# Side-chain changes in a minibinder against a Chlorobium DUF306 protein

An arginine projects from a β-strand of the DUF306 domain-containing protein from Chlorobium, amid tyrosines, serines and a methionine. Its charged tip can form salt bridges and hydrogen bonds, while its long stem offers a surface for packing. A 63-residue minibinder is modelled against this site. All structures and effects on binding described here come from prediction, and none from laboratory measurement.

Target sequence: MSKMVHDMNIHGWLDYRRFAVLLLSMLLLASGCSQQLSKPEQRKPLINTTWRAVEINGSRVMFLPGQKLDVSLVLYASGYIRGYTGCNSFMGSYSRTADLLRLTPADRTEMACSPVIMAREREFIKALRQVARYEISGAVLKLFSKDGSKVLELIAVRAS

Starting binder: MLYELLEQLRNSKDPEEQERLMKEFYKAFKAYFLSKPEPDEESDELMDEFDRIYAEIKRKQAQ

Backbone model:
Amino acid sequence: MSKMVHDMNIHGWLDYRRFAVLLLSMLLLASGCSQQLSKPEQRKPLINTTWRAVEINGSRVMFLPGQKLDVSLVLYASGYIRGYTGCNSFMGSYSRTADLLRLTPADRTEMACSPVIMAREREFIKALRQVARYEISGAVLKLFSKDGSKVLELIAVRAS
Amino acid sequence: MLYELLEQLRNSKDPEEQERLMKEFYKAFKAYFLSKPEPDEESDELMDEFDRIYAEIKRKQAQ
């Protein structure tokens, strides 16, 4: 087809049909993929779920060299939180009313990690302190600041 | 120790004693947890058990 070539448009109508068929095929594939991912799982509870951070302020969280465990957060019925920054463990508290959520990370271990890991730790802790509201859809937890910006996105991992 | 505090809390029927034991457990757990270089399975198990006991106590208080 493309060899016909190079710059001929004498068959513009035929080229348009071939283009349209390819676009339709791409749309069908996209629809199929979308359908396989479209139905959310049962909504995971906020409490007693291990949440793995996948996004901090729009940046994807990658598993970095030297990191031993995922960046994580757990909220307990007792009002405590526990988590891991990719370098340090931390504890703290939270308060919740309906979809309003305040997180207060407090005590943290003092390990030294690579500069990249330490920078992400600071971003994660800062983002946690900015949280004002949450939403859960299936296994996805989204955390928003007071101004409505999504500061964190987390996914549920197997409860242990 | 932490497991002994959990057992005492599990067996307690007195709300004031329960409150004291919960605070004592959290203080002891925090010291244990912050002494570790990284998260471990025992820390997860201890907090999960504490939270189960806490939830049961609050459930009974609500009845």

The binder's second helix lies across that arginine, target R82, and reaches target M91 and D107. A loop passes target L69 and Y84, and the third helix meets target Y76, A77 and S78. Each candidate adds binder mutations to the reference, the best design so far, and they are carried forward only if predicted binding improves.

## F29M, D44I and F50M

Binder F29, in helix 2, rests on target R82 and M91. In helix 3, D44 forms a salt bridge with R82 and F50 meets target Y80. For the F29M/D44I/F50M variant, predicted binding is about the same. Neither methionine keeps a steady contact, but I44 lies against R82, and binder M47 and D48 gain contacts that may compensate.

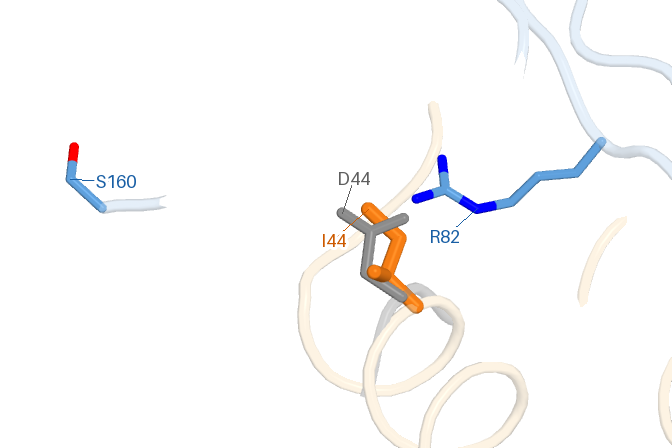
D44I beside target R82 and S160, with the old side chain gray, the new one orange and target residues blue. Each close-up shows one of several predicted models, with close polar atoms joined by dashes; the description keeps to bonds found in a majority of the models.

## D44Q and Y54D

Both mutations fall in helix 3, where D44 pairs with target R82 and Y54 covers target A77 and S78. Versus the reference, this candidate is predicted to bind worse. Q44 hydrogen-bonds to target Y76 and R82, whereas D54 only grazes S78. Losing the tyrosine's broad surface is a plausible cause, though neither mutation is isolated.

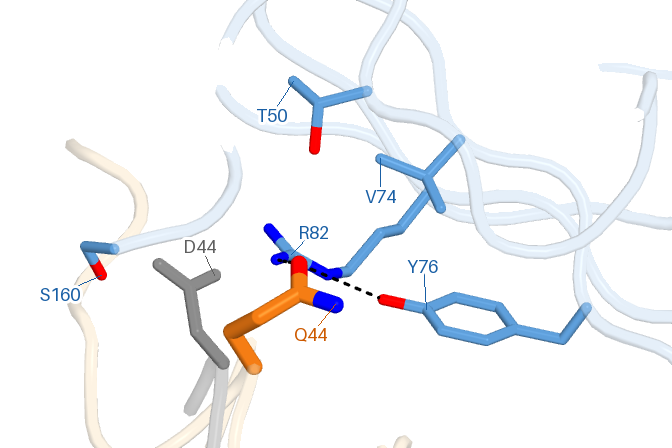
D44Q among target Y76, R82 and S160.

## K36L, M47L and D51V

Loop residue K36 brushes target T109, and M47 in helix 3 leans on target Y76. Nearby, D51 hydrogen-bonds to target N48, S78 and the backbone of A77 and S78. Carrying K36L, M47L and D51V, the binder is expected to attach far less firmly. No reliable bound arrangement emerges, perhaps because valine cannot supply the aspartate's hydrogen bonds.

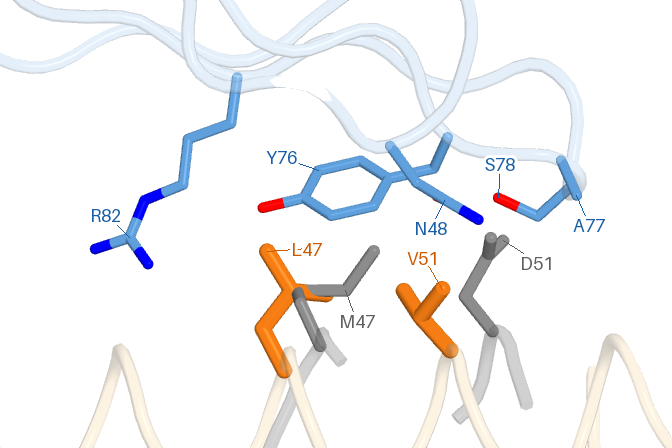
D51V and M47L near target N48, Y76, A77 and S78.

## P39Y and Y54L

P39 sets the binder's loop against target L69 and Y84, while Y54 covers target A77 and S78. P39Y with Y54L likely makes a much poorer binder than the reference. The new side chains retain only L69 and S78, respectively, and binder L34 leaves target R108 and T109. The loop may depend on proline's rigidity, although Y54L could contribute.

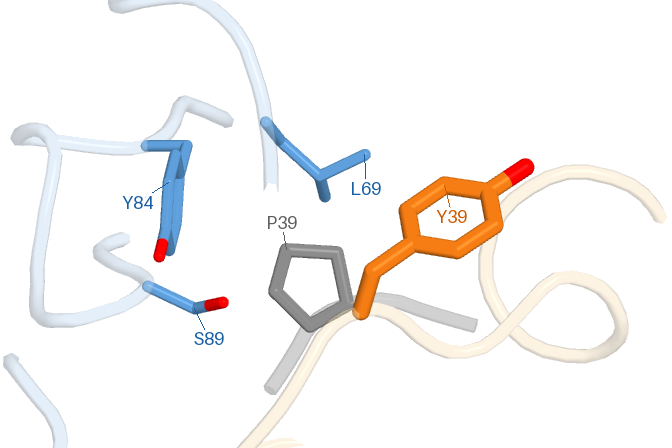
P39Y beside target L69, Y84 and S89.

## F33I and S43N

F33 in helix 2 contacts target R82, S89 and M91, and S43 in helix 3 just reaches R82. For the F33I/S43N variant, the modelled interface is weaker. I33 loses S89, N43 settles against R82, and binder D51 loses a bond to the target backbone. Binder P37 gains backbone bonding to S89, however, so the contacts leave the cause unclear.

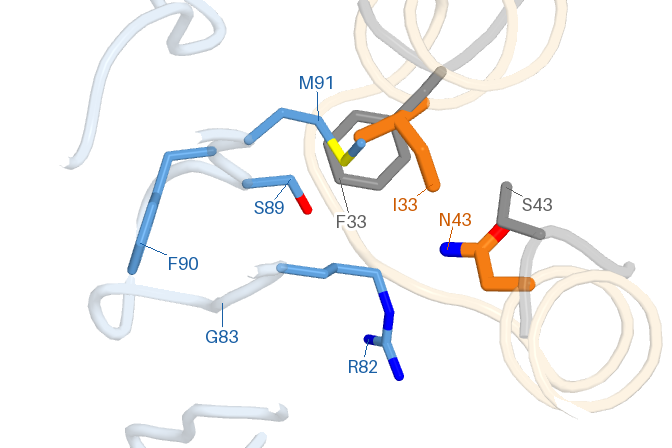
F33I and S43N with target R82, S89 and M91.

## K30Q

K30 in helix 2 lies along target M91 and forms a salt bridge with target D107. Against the reference, K30Q is computed to bind worse. Glutamine keeps M91 and hydrogen-bonds to D107, while binder L34 loses target T109. A neutral amide is apparently an incomplete substitute for a positive charge facing this aspartate.

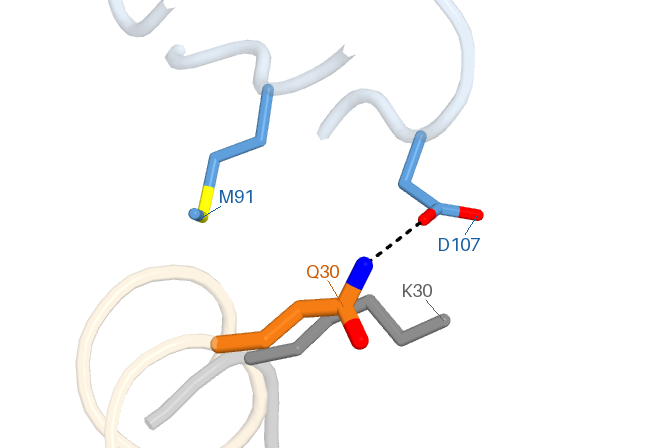
K30Q beside target M91 and D107.

## Y26I, F33K and L34A

Along helix 2, Y26 touches target Y80 and M91, F33 touches target R82, S89 and M91, and L34 spans target D107 to T109. With Y26I, F33K and L34A, the binder is predicted to hold about as firmly. I26 keeps both partners, but K33 and A34 make little contact. New packing by binder P37, E38 and M47 may offset the loss.

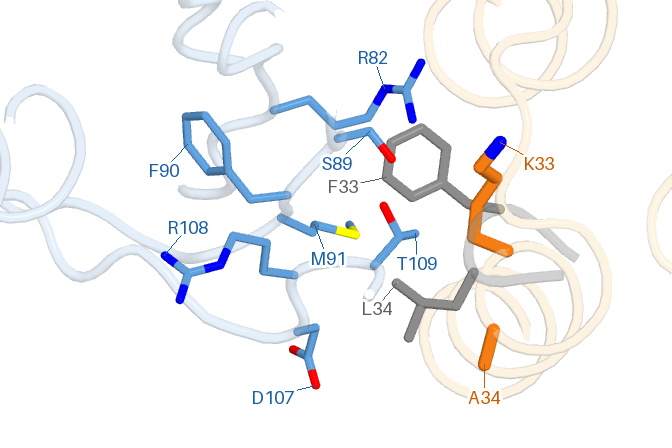
F33K and L34A facing target R82, S89, M91 and D107 to T109.

## F29Y, F50L and D51W

Binder F29 rests on target R82 and M91, F50 meets target Y80, and D51 bonds to the target loop at A77 and S78. F29Y, F50L and D51W together likely give a far poorer binder. The candidate cannot be placed with confidence, possibly because a bulky indole cannot reproduce the bonds of a small carboxylate.

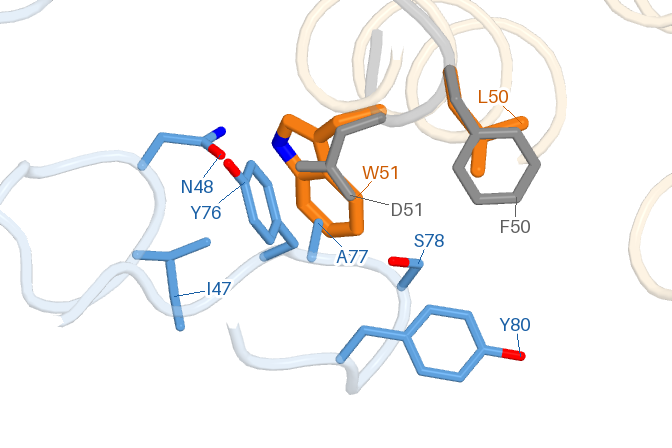
D51W and F50L, laid onto the earlier design's pose, near target N48, Y76, A77, S78 and Y80.

## K36L and A55V

K36 in the loop skims target T109, and A55 in helix 3 has no steady partner. For the K36L/A55V variant, predicted binding improves, and it becomes the reference. L36 still only skims T109, and V55 just reaches target A77. Such marginal contacts do not explain the gain or assign it to either mutation.

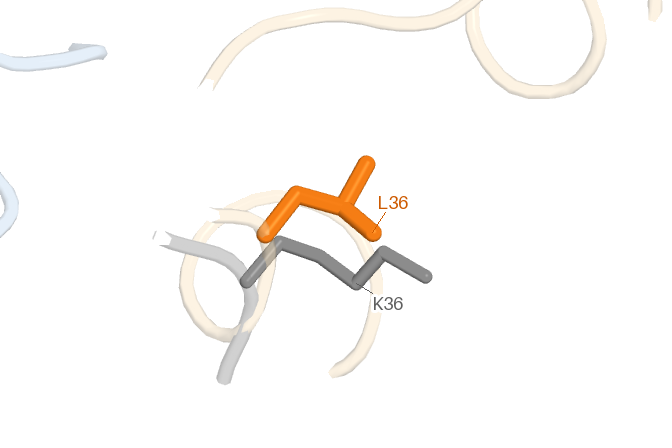
K36L, with no target residue close enough to be drawn.

## D48W, F50Y and D51Y

In helix 3 of the new reference, D48 lightly touches target Y76, F50 grazes target S78, and D51 bonds to target A77 and S78. Versus the reference, the three aromatic replacements are predicted to bind far worse. No dependable pose results. Crowding and the loss of D51's hydrogen bonds are both plausible causes.

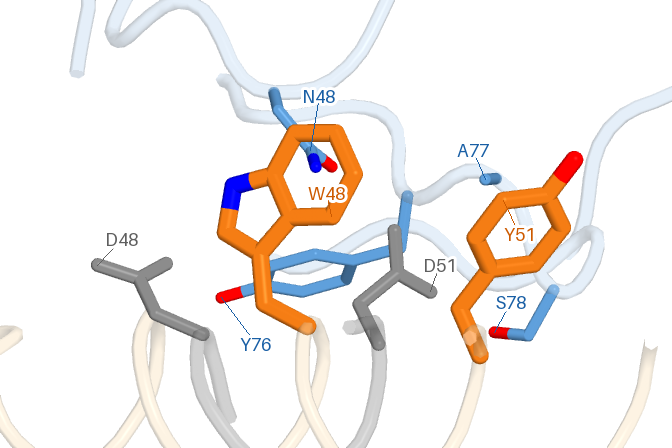
D51Y and D48W near target N48, Y76, A77 and S78.

## F29E and F50Q

Binder F29 covers target R82 and M91, while F50 scarcely reaches target S78. Carrying F29E and F50Q, the binder is expected to attach less firmly. E29 forms a salt bridge with R82 and Q50 hydrogen-bonds to S78, but position 29 loses M91, and binder L34 and E38 lose packing. The new polar bonds may not repay the cost of shedding water.

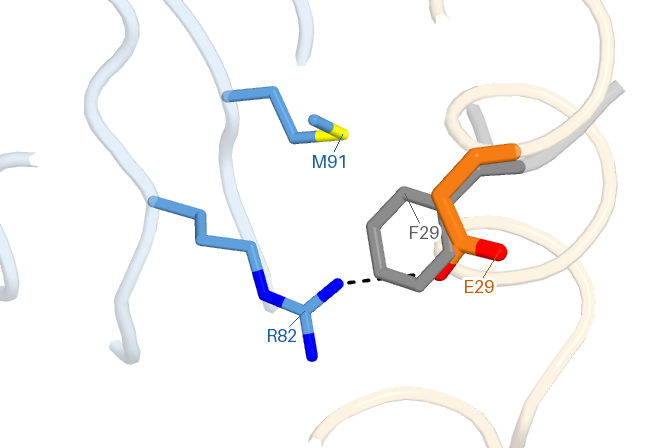
F29E beside target R82 and M91.

## M47Q

M47 in helix 3 leans on target Y76. M47Q likely leaves the binder on par with the reference, and methionine stays. Glutamine keeps Y76 and adds a hydrogen bond to target R82, a gain perhaps cancelled as binder E38 loses packing and D51 loses its bond to the backbone of target S78.

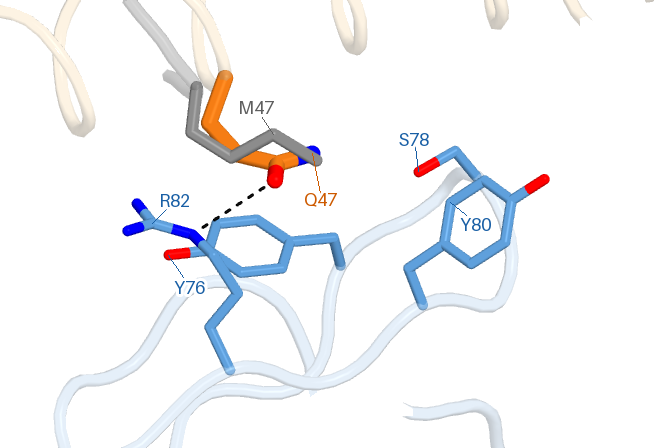
M47Q among target Y76, S78, Y80 and R82.

## F33Y

The ring of binder F33 sits among target R82, S89 and M91. For the F33Y variant, the computed interface is stronger, and the mutation is kept. Tyrosine preserves these contacts, reaches target F90 and hydrogen-bonds to the backbone of target G83. Its hydroxyl probably helps by satisfying a backbone polar group without sacrificing ring packing.

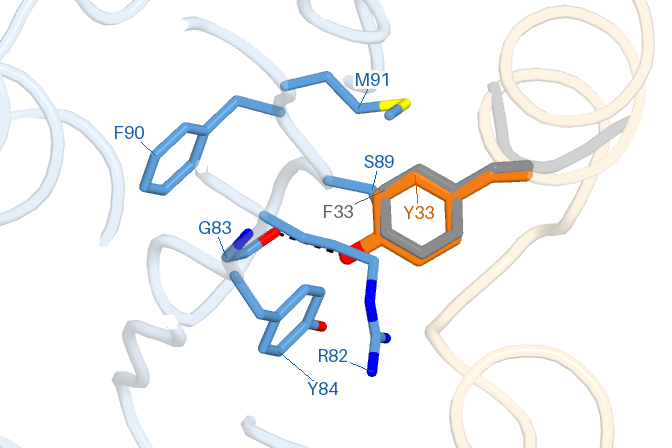
F33Y with target R82, G83, S89, F90 and M91.

## S12A, L34F and E38G

Binder S12 lies in a loop with no steady target contact. L34 touches target S89, D107 and T109, and loop residue E38 pairs with target K68 while resting on L69 and Y84. Compared with the reference, S12A/L34F/E38G is predicted to bind better, and all three mutations are carried forward.

F34 adds target F90, M91 and R108 to the leucine's partners, G38 gives up the salt bridge, and binder S43 hydrogen-bonds to target R82. The larger ring spanning two stretches of strand is an attractive explanation, but its share cannot be separated from the others.

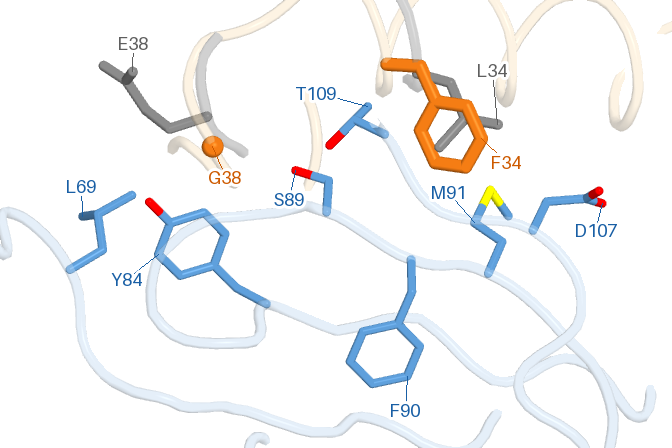
L34F and E38G near target L69, Y84, S89 to M91, D107 and T109.

## S43D

Binder S43 now hydrogen-bonds to target R82. With S43D, the binder is expected to hold less firmly. Aspartate forms a salt bridge with R82, but binder F34 loses target R108. Binder D44 already offers the arginine a negative charge, so an adjacent carboxylate may add more repulsion than attraction.

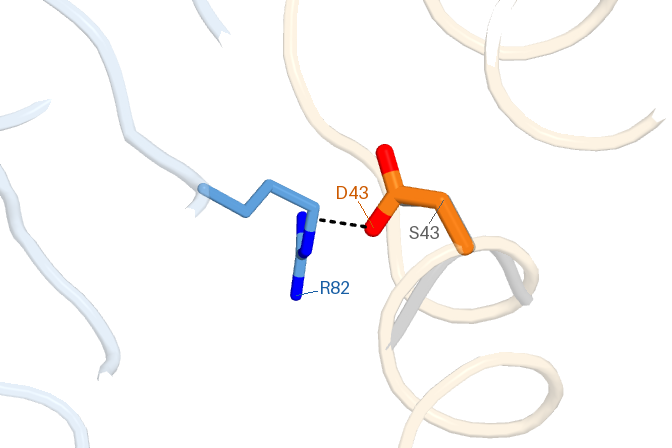
S43D beside target R82.

## F29L, F34N and Y54I

Binder F29 contacts target R82 and M91, F34 spans target S89 to M91 and D107 to T109, and Y54 covers target A77 and S78. F29L, F34N and Y54I likely yield a far poorer binder. The pose shifts, leaving L29 with M91, N34 with D107 and I54 with S78, and binder Y33 and S43 lose their hydrogen bonds. Removing three rings together probably leaves too little packing to hold the helices in place.

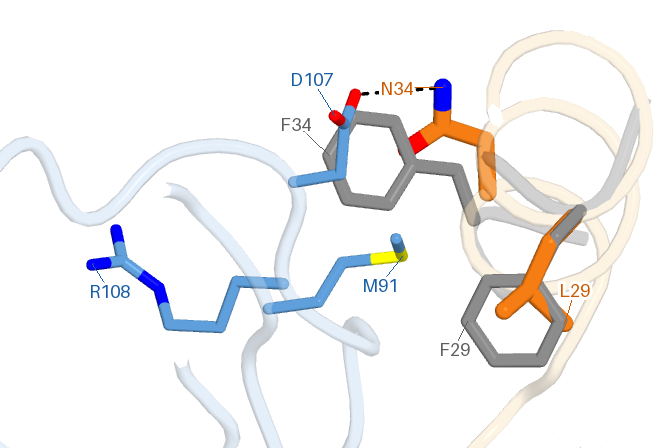
F34N and F29L near target M91, D107 and R108, with the old binder laid onto the new pose.

## M22K and M47F

M22 in helix 2 has no steady partner, and M47 rests on target Y76. For the M22K/M47F variant, modelled binding is worse. K22 reaches target Y80, and F47 spreads over target Y76, Y80, R82 and M91, yet binder S43 loses its bond to R82. The ring may disturb the arginine, although the lysine could also be responsible.

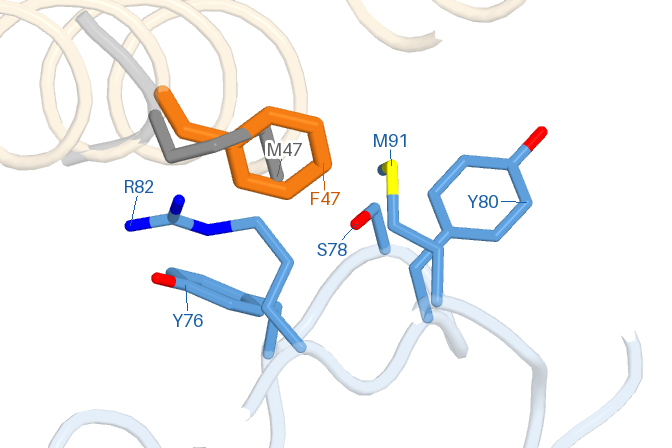
M47F among target Y76, Y80, R82 and M91.

## Y26L and G38D

Binder Y26 bridges target Y80 and M91, while G38 passes lightly over target L69, Y84 and S89. Versus the reference, Y26L with G38D is predicted to bind worse. D38 gains a salt bridge with target K68 and a hydrogen bond to Y84, but L26 loses M91, and binder K30, S43 and F50 also lose contacts. These scattered losses seem to outweigh the loop's gains.

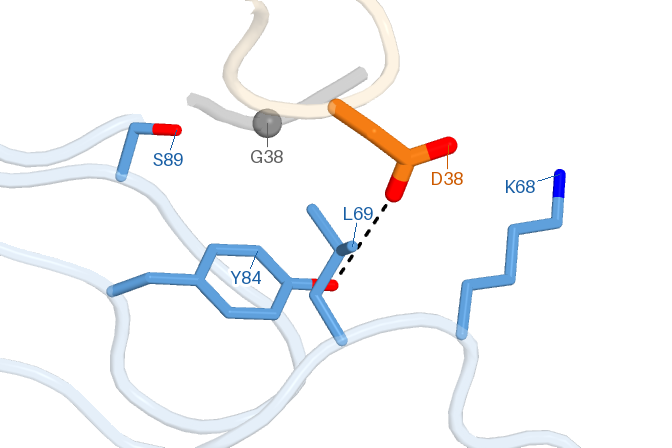
G38D beside target K68, L69, Y84 and S89.

## F34N, M47Y and D51S

Binder F34 covers the strands around target M91 and D107, M47 meets target Y76, and D51 bonds to target N48, A77 and S78. Carrying F34N, M47Y and D51S, the binder is expected to attach far less firmly. Its placement is too uncertain to read contacts from, though losing both the ring and the carboxylate could undermine both contacting helices.

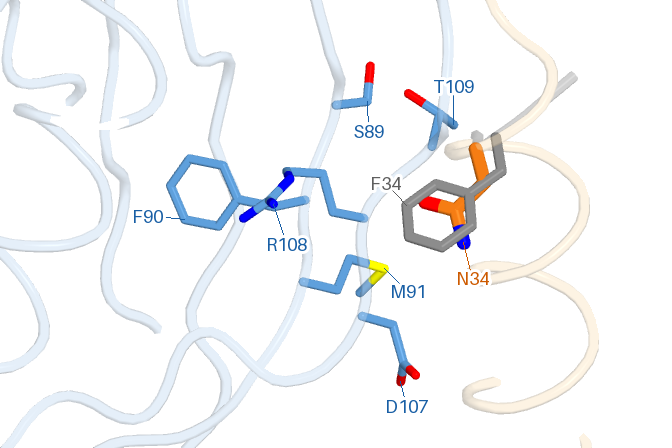
F34N, laid onto the earlier design's pose, against target S89 to M91 and D107 to T109.

## The resulting design and the target's preferences

The best design carries S12A, F33Y, L34F, K36L, E38G and A55V. It has a confidently modelled interface and is predicted to bind far better than the starting binder.

Final binder: MLYELLEQLRNAKDPEEQERLMKEFYKAFKAYYFSLPGPDEESDELMDEFDRIYVEIKRKQAQ

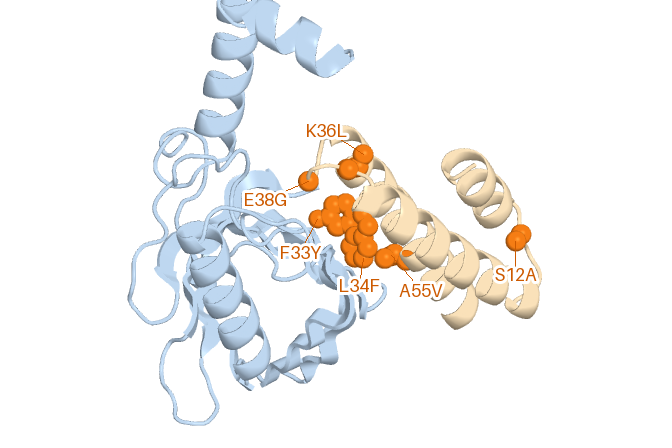
The final complex, with the target pale blue, the binder pale orange and side chains that differ from the start as orange spheres.

On helix 2, the predictions favor aromatic side chains over the target's strands. Binder Y26, F29, Y33 and F34 surround target M91, with Y33 also bonding to the backbone of target G83, and K30 supplies a positive charge for target D107. Single mutations support Y33 and K30. The case for the other rings rests on combined mutations, and some candidates lacking Y26 or F29 hold level.

On helix 3, the predictions favor aspartate at 51 for target N48, A77 and S78, with tyrosine at 54 alongside. Every candidate replacing D51 fares far worse, and every one replacing Y54 declines, though always with other mutations present. Near target R82, a small neutral serine suits binder position 43, the salt bridge from D44 appears replaceable, and position 47 accepts flexible methionine or glutamine. Binder P39 and F50 complete the packing against target Y84 and Y80, respectively.

The predictions argue against neutralizing K30, placing an acid at 43, or stripping the rings from 29, 34 and 54 together. They also caution against adding salt bridges for their own sake, since candidates that gain one with target R82 or K68 lose packing elsewhere and are expected to bind worse.